# Side-chain changes in a minibinder against a type II secretion system F family protein

The target was a type II secretion system F family protein from an Armatimonadota bacterium.

Target sequence: MTVSPTELDDFTRAFSSRVDSGESLTAVLGTLATTATNPTLSQAAADLVNDLRGGATLSQGMAKHPSVFDDEYRTVIRRGEATGRLDDALRILA

Starting minibinder sequence: MSEEELEFFKALAIYLYRRFGNPGYEKYKEKIEKMDAEEVIEELRKLFKQHGSEEDLEEIMRKVR

Computed backbone of the complex, before any changes:
Amino acid sequence: MTVSPTELDDFTRAFSSRVDSGESLTAVLGTLATTATNPTLSQAAADLVNDLRGGATLSQGMAKHPSVFDDEYRTVIRRGEATGRLDDALRILA
Amino acid sequence: MSEEELEFFKALAIYLYRRFGNPGYEKYKEKIEKMDAEEVIEELRKLFKQHGSEEDLEEIMRKVR
Repeated sequence: MTVSPTELDDFTRAFSSRVDSGESLTAVLGTLATTATNPTLSQAAADLVNDLRGGATLSQGMAKHPSVFDDEYRTVIRRGEATGRLDDALRILA
Repeated sequence: MSEEELEFFKALAIYLYRRFGNPGYEKYKEKIEKMDAEEVIEELRKLFKQHGSEEDLEEIMRKVR
């Protein structure tokens, strides 16, 4: 099942909002995995939780799901990681 | 502007171009990849102006250096 632009936008806004509230990445992604109605998005979020717990960066985990998070999306995320401003990166994408 | 910053601004331009519903993103991406820093920033100004968000670009530029 493909992820529509609207579904990704909704996911990204929820991601950004919850990170802004101070929740950890794994907590936010765990919640998004349970609330996303698109099963491809839900599975991607769940996989990201596992990847982060295993020591991968968010952009590294997202690279495993290129049909959801394209090259441009991941480049913005990678910049946020490199500068310590992932909250800003998510806000830009939202 | 560093290579990393330029890469970021190029990715942002391509992302916004597609998100705003513009056609032909593959050709647009090729065009962006050949641009220098001044060209990419001007392209971003056009994208934000088209969608009424020029203030957002100024903030982004300040935050990423």

Every structure and outcome here was predicted by computer, and none was measured in an experiment.

## 1. R19M

Binder R19, in helix 1, formed a salt bridge with target D9 and hydrogen bonds to the backbone of target L93 and A94, while lying near the like-charged target R13. R19M scored below the starting design, which remained the incumbent (the best design so far). Methionine rested against target P5 and D9, and binder E4 gained a salt bridge with target R79. Losing arginine's polar contacts probably outweighed any relief from repulsion.

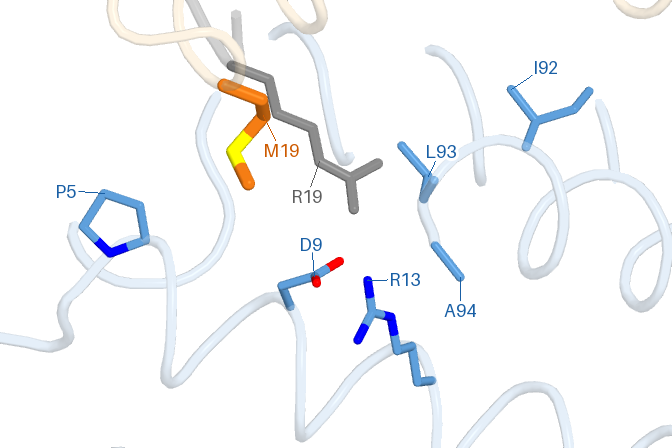
R19M near target D9, R13, L93 and A94, with the old side chain in gray, the new one in orange and target residues in blue. Only one of the repeated predictions is pictured each time, with dashes for its possible hydrogen bonds; only those that persist from model to model count as bonds in the text.

## 2. E5W

Binder E5, early in helix 1, paired with target R79. E5W was predicted to bind worse than the incumbent. Tryptophan lay against target T83 and R85, and binder Y15 gained contact with target Y73, but the salt bridge disappeared, as did a backbone hydrogen bond between binder V64 and R79. This arginine-rich patch appeared to prefer a negative charge to added bulk.

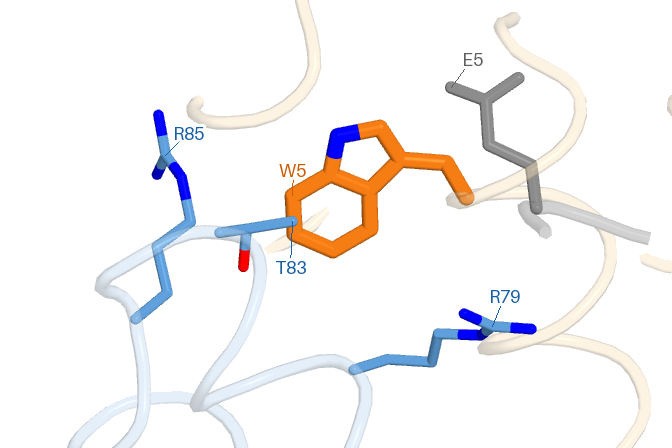
E5W with target R79, T83 and R85.

## 3. L12M + R19A

In binder helix 1, L12 touched target I92, and R19 engaged target D9 and the C-terminal backbone. The pair was computed to be unfavorable. M12 retained the I92 contact, whereas A19 had no stable partner. The binder also moved: its E5 switched from target R79 to R85, and its F8 left target V76 and met G80. Losing R19 was a plausible cause, given step 1, although L12M was never tested alone.

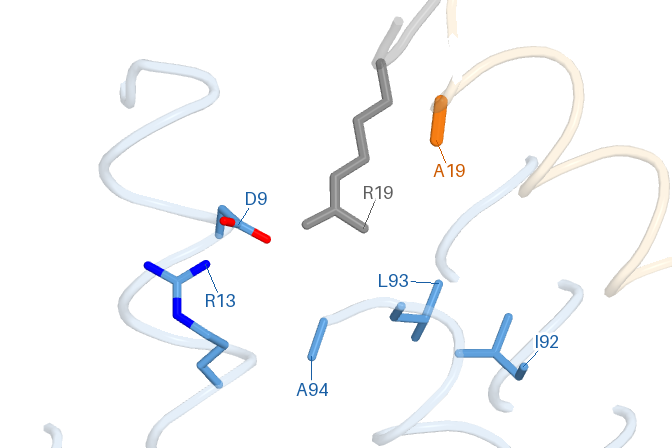
R19A with target D9, R13, I92, L93 and A94.

## 4. F8R

The ring of binder F8, in helix 1, lay against target V76 and R79. F8R scored far below the incumbent. The complex could not be modelled with confidence, so no new contacts could be assigned. Replacing a nonpolar ring with a positive charge next to R79 may have both weakened packing and introduced repulsion.

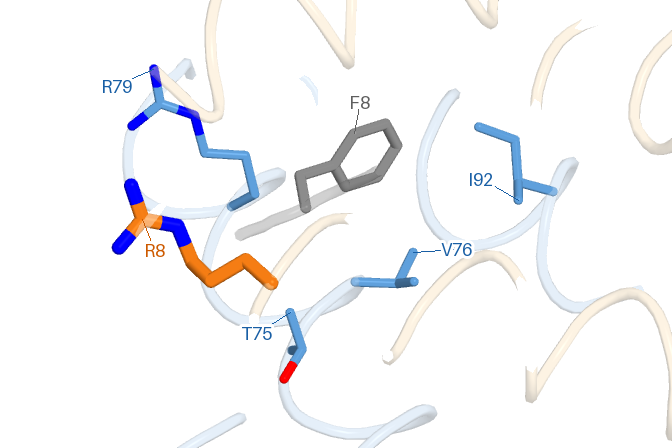
F8R with target T75, V76, R79 and I92.

## 5. F8W

This step put tryptophan in place of the same binder phenylalanine, beside target V76 and R79. The variant was predicted to bind far worse. W8 kept both contacts and also reached target I92, so the contacts alone did not explain the result. The larger ring may have fitted poorly in a space suited to phenylalanine.

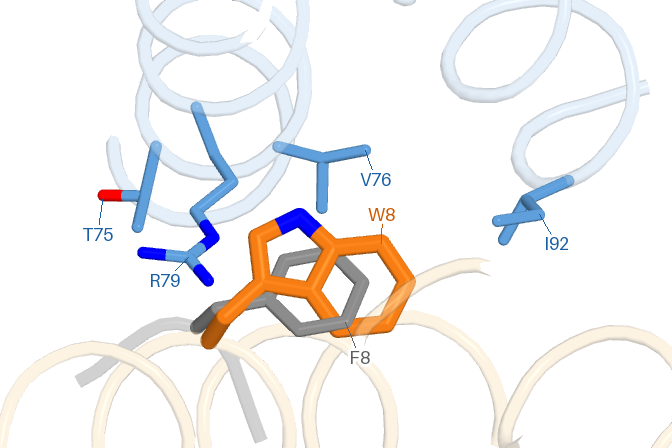
F8W with target T75, V76, R79 and I92.

## 6. A11Y + R18Q

Along binder helix 1, A11 sat against target E72 and T75, and R18 formed salt bridges with target D70 and E72. Together the changes were computed to be strongly unfavorable. No reliable binding arrangement emerged. Tyrosine may have crowded a close approach between helices, and glutamine removed a charge facing an acidic patch, but the two effects could not be separated.

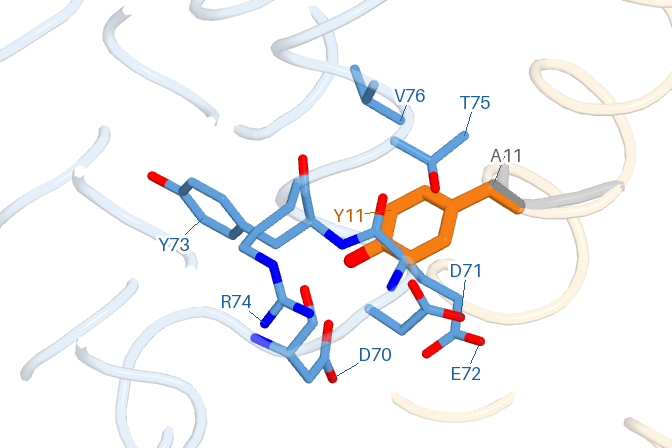
A11Y near target D70, E72, T75 and V76, with the variant laid onto the earlier design's pose.

## 7. Y15Q

Binder Y15, in helix 1, leaned on target L93 and hydrogen-bonded to its backbone. Y15Q fell far below the incumbent in score, and the binder's placement became uncertain. Glutamine can form hydrogen bonds, but it probably could not replace tyrosine's reach and broad aromatic surface.

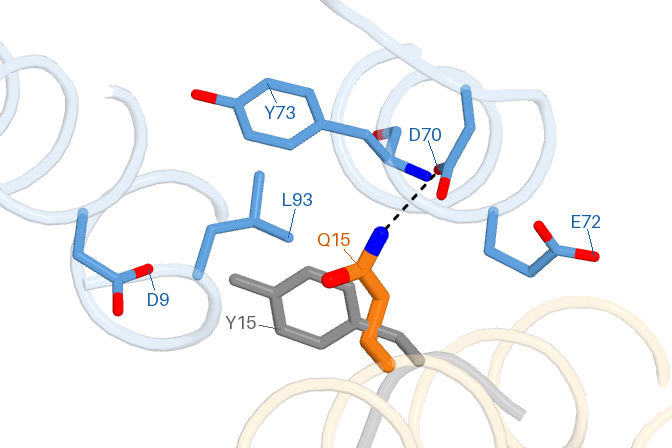
Y15Q with target D9, D70, E72, Y73 and L93.

## 8. S53M

Binder S53, in helix 4, had no lasting contact with the target. S53M was predicted to bind better and became the incumbent. Methionine only grazed target I92, but the binder shifted. Its E5 exchanged target R79 for R85, its E7 settled against R79, its F8 left target V76 and met G80, and its A11 lost target E72.

So faint a contact hardly explained the gain, and the same rearrangement had accompanied a loss in step 3. Methionine may have acted indirectly, perhaps by stabilizing helix 4.

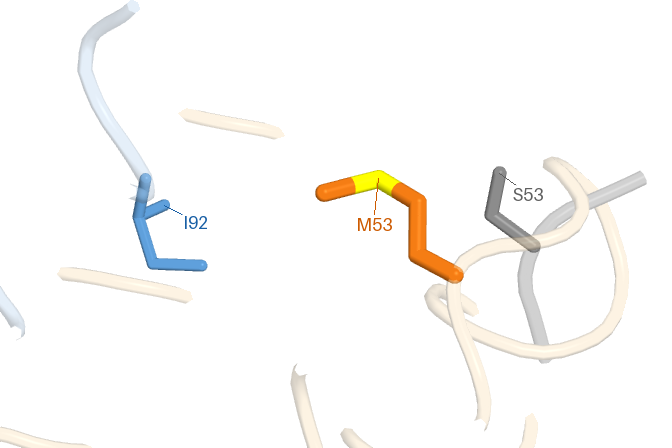
S53M with target I92.

## 9. Y15L

In the new incumbent, binder Y15 lay among target E72, Y73, V76 and L93. The variant with leucine scored lower. L15 kept only E72 and L93, and the binder slid back toward its earlier position, with its E5 again paired to target R79. Taken with step 7, this suggested that nonpolar bulk offered a partial substitute, but that the site favored the full tyrosine side chain.

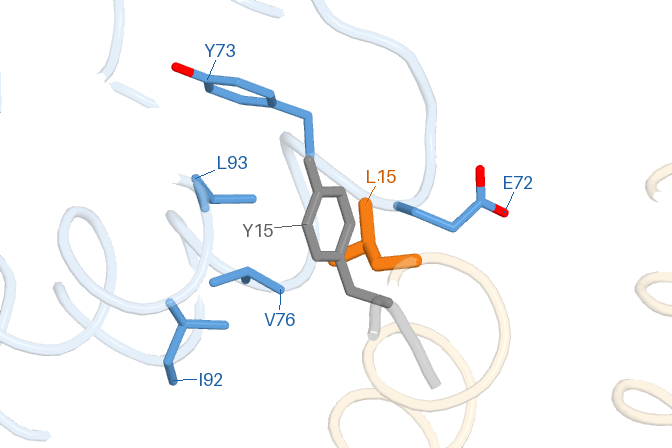
Y15L with target E72, Y73, V76, I92 and L93.

## 10. E5K

Binder E5 now formed its salt bridge with target R85. Reversing the charge was computed to be unfavorable. K5 stayed near R85, probably turning attraction into repulsion. As in step 2, the position seemed best served by an acid.

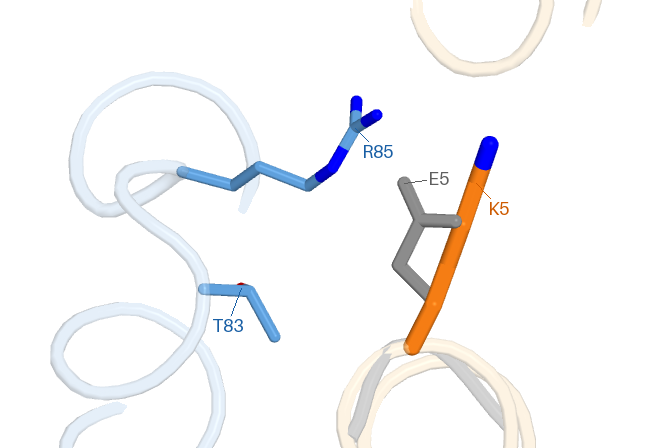
E5K with target T83 and R85.

## 11. R19Y

Binder R19 bridged to target D9 and hydrogen-bonded to the backbone of target I92, L93 and A94. With tyrosine in its place, the design was predicted to bind much worse. Y19 made a hydrogen bond to D9 but lost the charge pairing and the backbone contacts. A single hydroxyl apparently could not stand in for arginine's charged, branched tip.

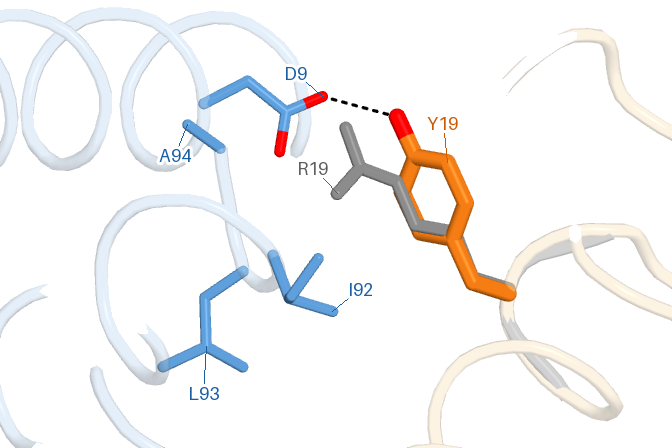
R19Y with target D9, I92, L93 and A94.

## 12. K63H + V64Q

Near the end of binder helix 4, K63 formed salt bridges with target D87 and D88, and V64 brushed target R85. The double change scored about level with the incumbent and was not kept. H63 touched R85 and hydrogen-bonded to D88, while Q64 hydrogen-bonded to target R79. The binder moved, losing the bridge from its E5 to R85 and gaining one from its E7 to target R78. The new interactions may have roughly offset those lost.

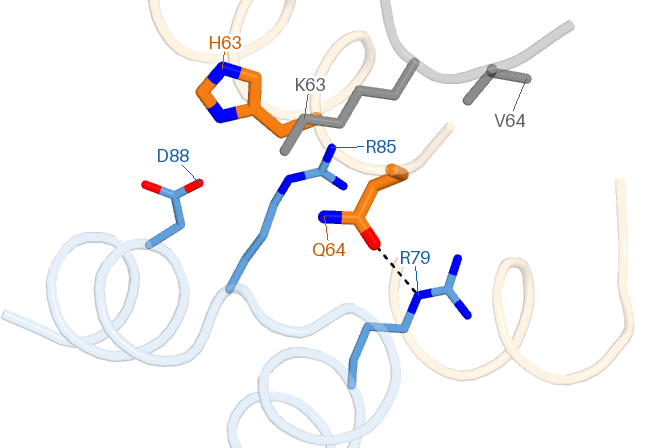
K63H + V64Q with target R79, R85 and D88, with the old binder laid onto the new pose.

## 13. F8Y + E59F

Binder F8 was nestled among target R79, G80, R85, D88 and A89, while binder E59, in helix 4, made marginal contact with target R91. The combination scored below the incumbent. Y8 lost D88 but hydrogen-bonded to the A89 backbone, and F59 lay against D88 and R91. Binder L12 also reached target V76, and binder R62 paired with D88. These additions did not account for the decline. Burying a hydroxyl or removing an acid near R91 could have been costly, but neither change was isolated.

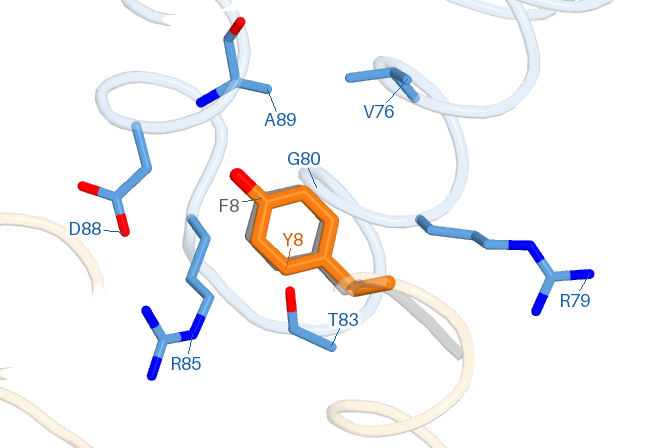
F8Y with target V76, R79, G80, R85, D88 and A89.

## 14. E4M + E7V

At the start of binder helix 1, E4 lightly touched target A82 and T83, and E7 lay against target R79 in a salt bridge. Replacing both was computed to be highly unfavorable. M4 and V7 made only glancing contacts, with target R79 and T75 respectively. The binder shifted, and its E5 and F8 both lost target R85. Stripping negative charge from beside the target's arginines was a likely cause, though the share of each change was unknown.

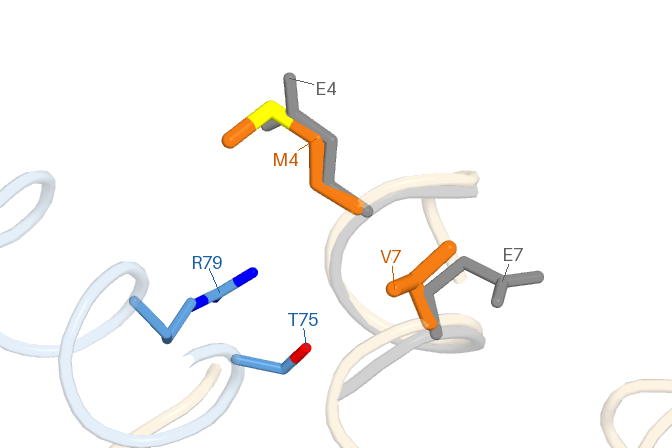
E4M + E7V with target T75 and R79, with the old binder laid onto the new pose.

## 15. R18K + K63R

Binder R18 paired with target D70 and E72, and binder K63 with target D87 and D88. This exchange of basic residues scored above the incumbent and was carried forward with S53M. Both positions kept their salt bridges. R63 also rested against target R85 despite their like charges, and binder L12 gained target V76. Extra packing with the charge pairs intact may have helped, but neither change could be credited alone.

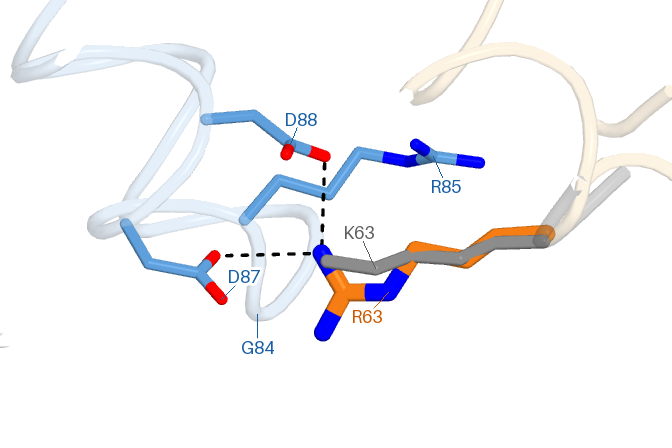
K63R with target G84, R85, D87 and D88.

## 16. Y25F

Binder Y25, in helix 2, touched target E72 and formed a hydrogen bond with it. Y25F was predicted to bind better and joined the incumbent. Phenylalanine kept the contact without the hydrogen bond, so the contacts gave no clear reason for the gain. E72 already had a charged partner in binder K18, and the hydroxyl may not have repaid the cost of shedding its water.

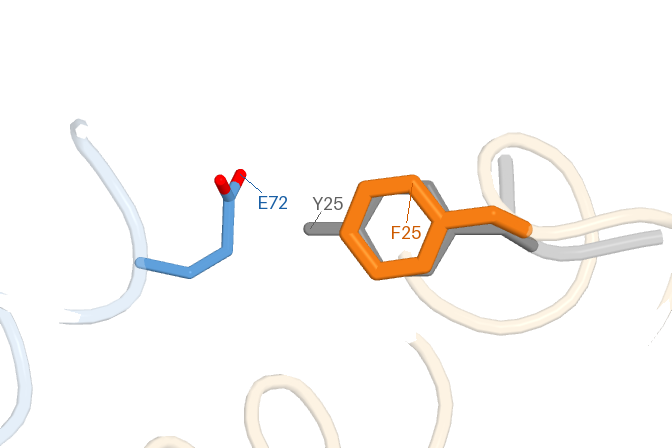
Y25F with target E72.

## 17. D56L

Binder D56, in helix 4, lay just within reach of target R91 and I92. D56L was computed to be unfavorable. Leucine made fuller contact with both residues, so a lack of packing was not the evident problem. Aspartate may have contributed a longer-range attraction to R91.

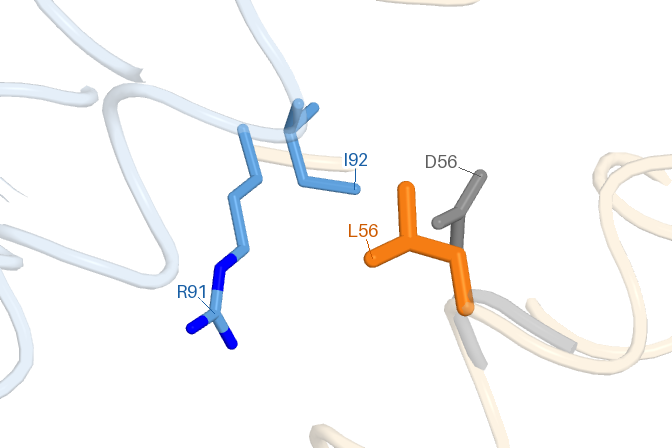
D56L with target R91 and I92.

## 18. R19L

Binder R19 still linked target D9 to the backbone of target I92, L93 and A94. The leucine variant scored far below the incumbent. L19 held no persistent contact with the target. As with methionine, alanine and tyrosine, the likely deficit was a long, positively charged hydrogen-bond donor.

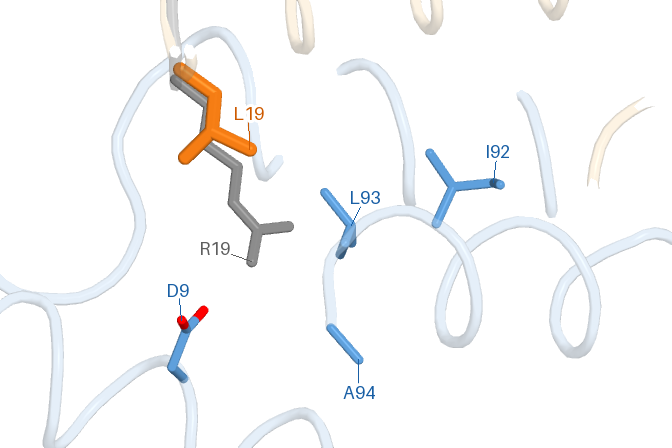
R19L with target D9, I92, L93 and A94.

## The best design and what the predictions favor

The best design came from step 16 and carried R18K, Y25F, S53M and K63R. It was predicted to bind far better than the starting design, and its interface was modelled with confidence.

Final minibinder sequence: MSEEELEFFKALAIYLYKRFGNPGFEKYKEKIEKMDAEEVIEELRKLFKQHGMEEDLEEIMRRVR

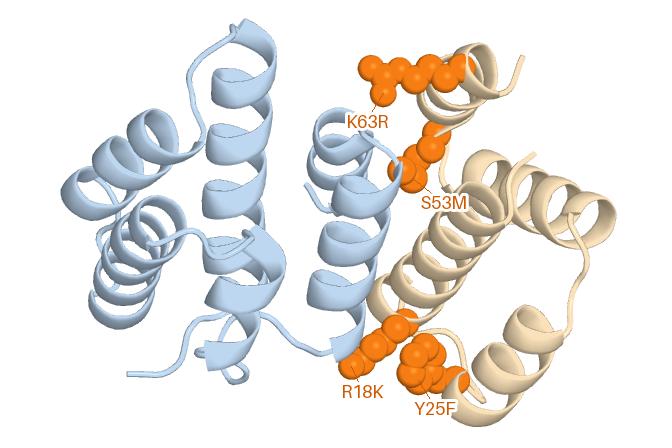
The final complex, with the target in pale blue, the binder in pale orange and side chains that differ from the start as orange spheres.

Binder helix 1 carried most of the interface. The predictions favored phenylalanine at 8, against target R79, G80, R85, D88 and A89; tyrosine at 15, against target E72, Y73, V76 and L93; and arginine at 19, joining target D9 to the C-terminal backbone. Every variant that altered one of these scored lower. Binder L12, L16, F48 and I60 provided a nonpolar surface for target I92, and the small A11 sat against target T75 and V76.

Around this core, the predictions favored complementary charge: acids at binder 5 and probably 7, facing target R85 and R79, and bases at 18 and 63, facing target D70/E72 and D87/D88. They also preferred phenylalanine to tyrosine at binder 25 and methionine to serine at 53, for less certain reasons.

They argued against a larger ring or a positive charge at binder 8, a smaller residue at 15, an uncharged one at 19, and nonpolar replacements for the acids near the target's arginines. Added contacts alone were a poor guide, since several variants touched more of the target yet were predicted to bind worse.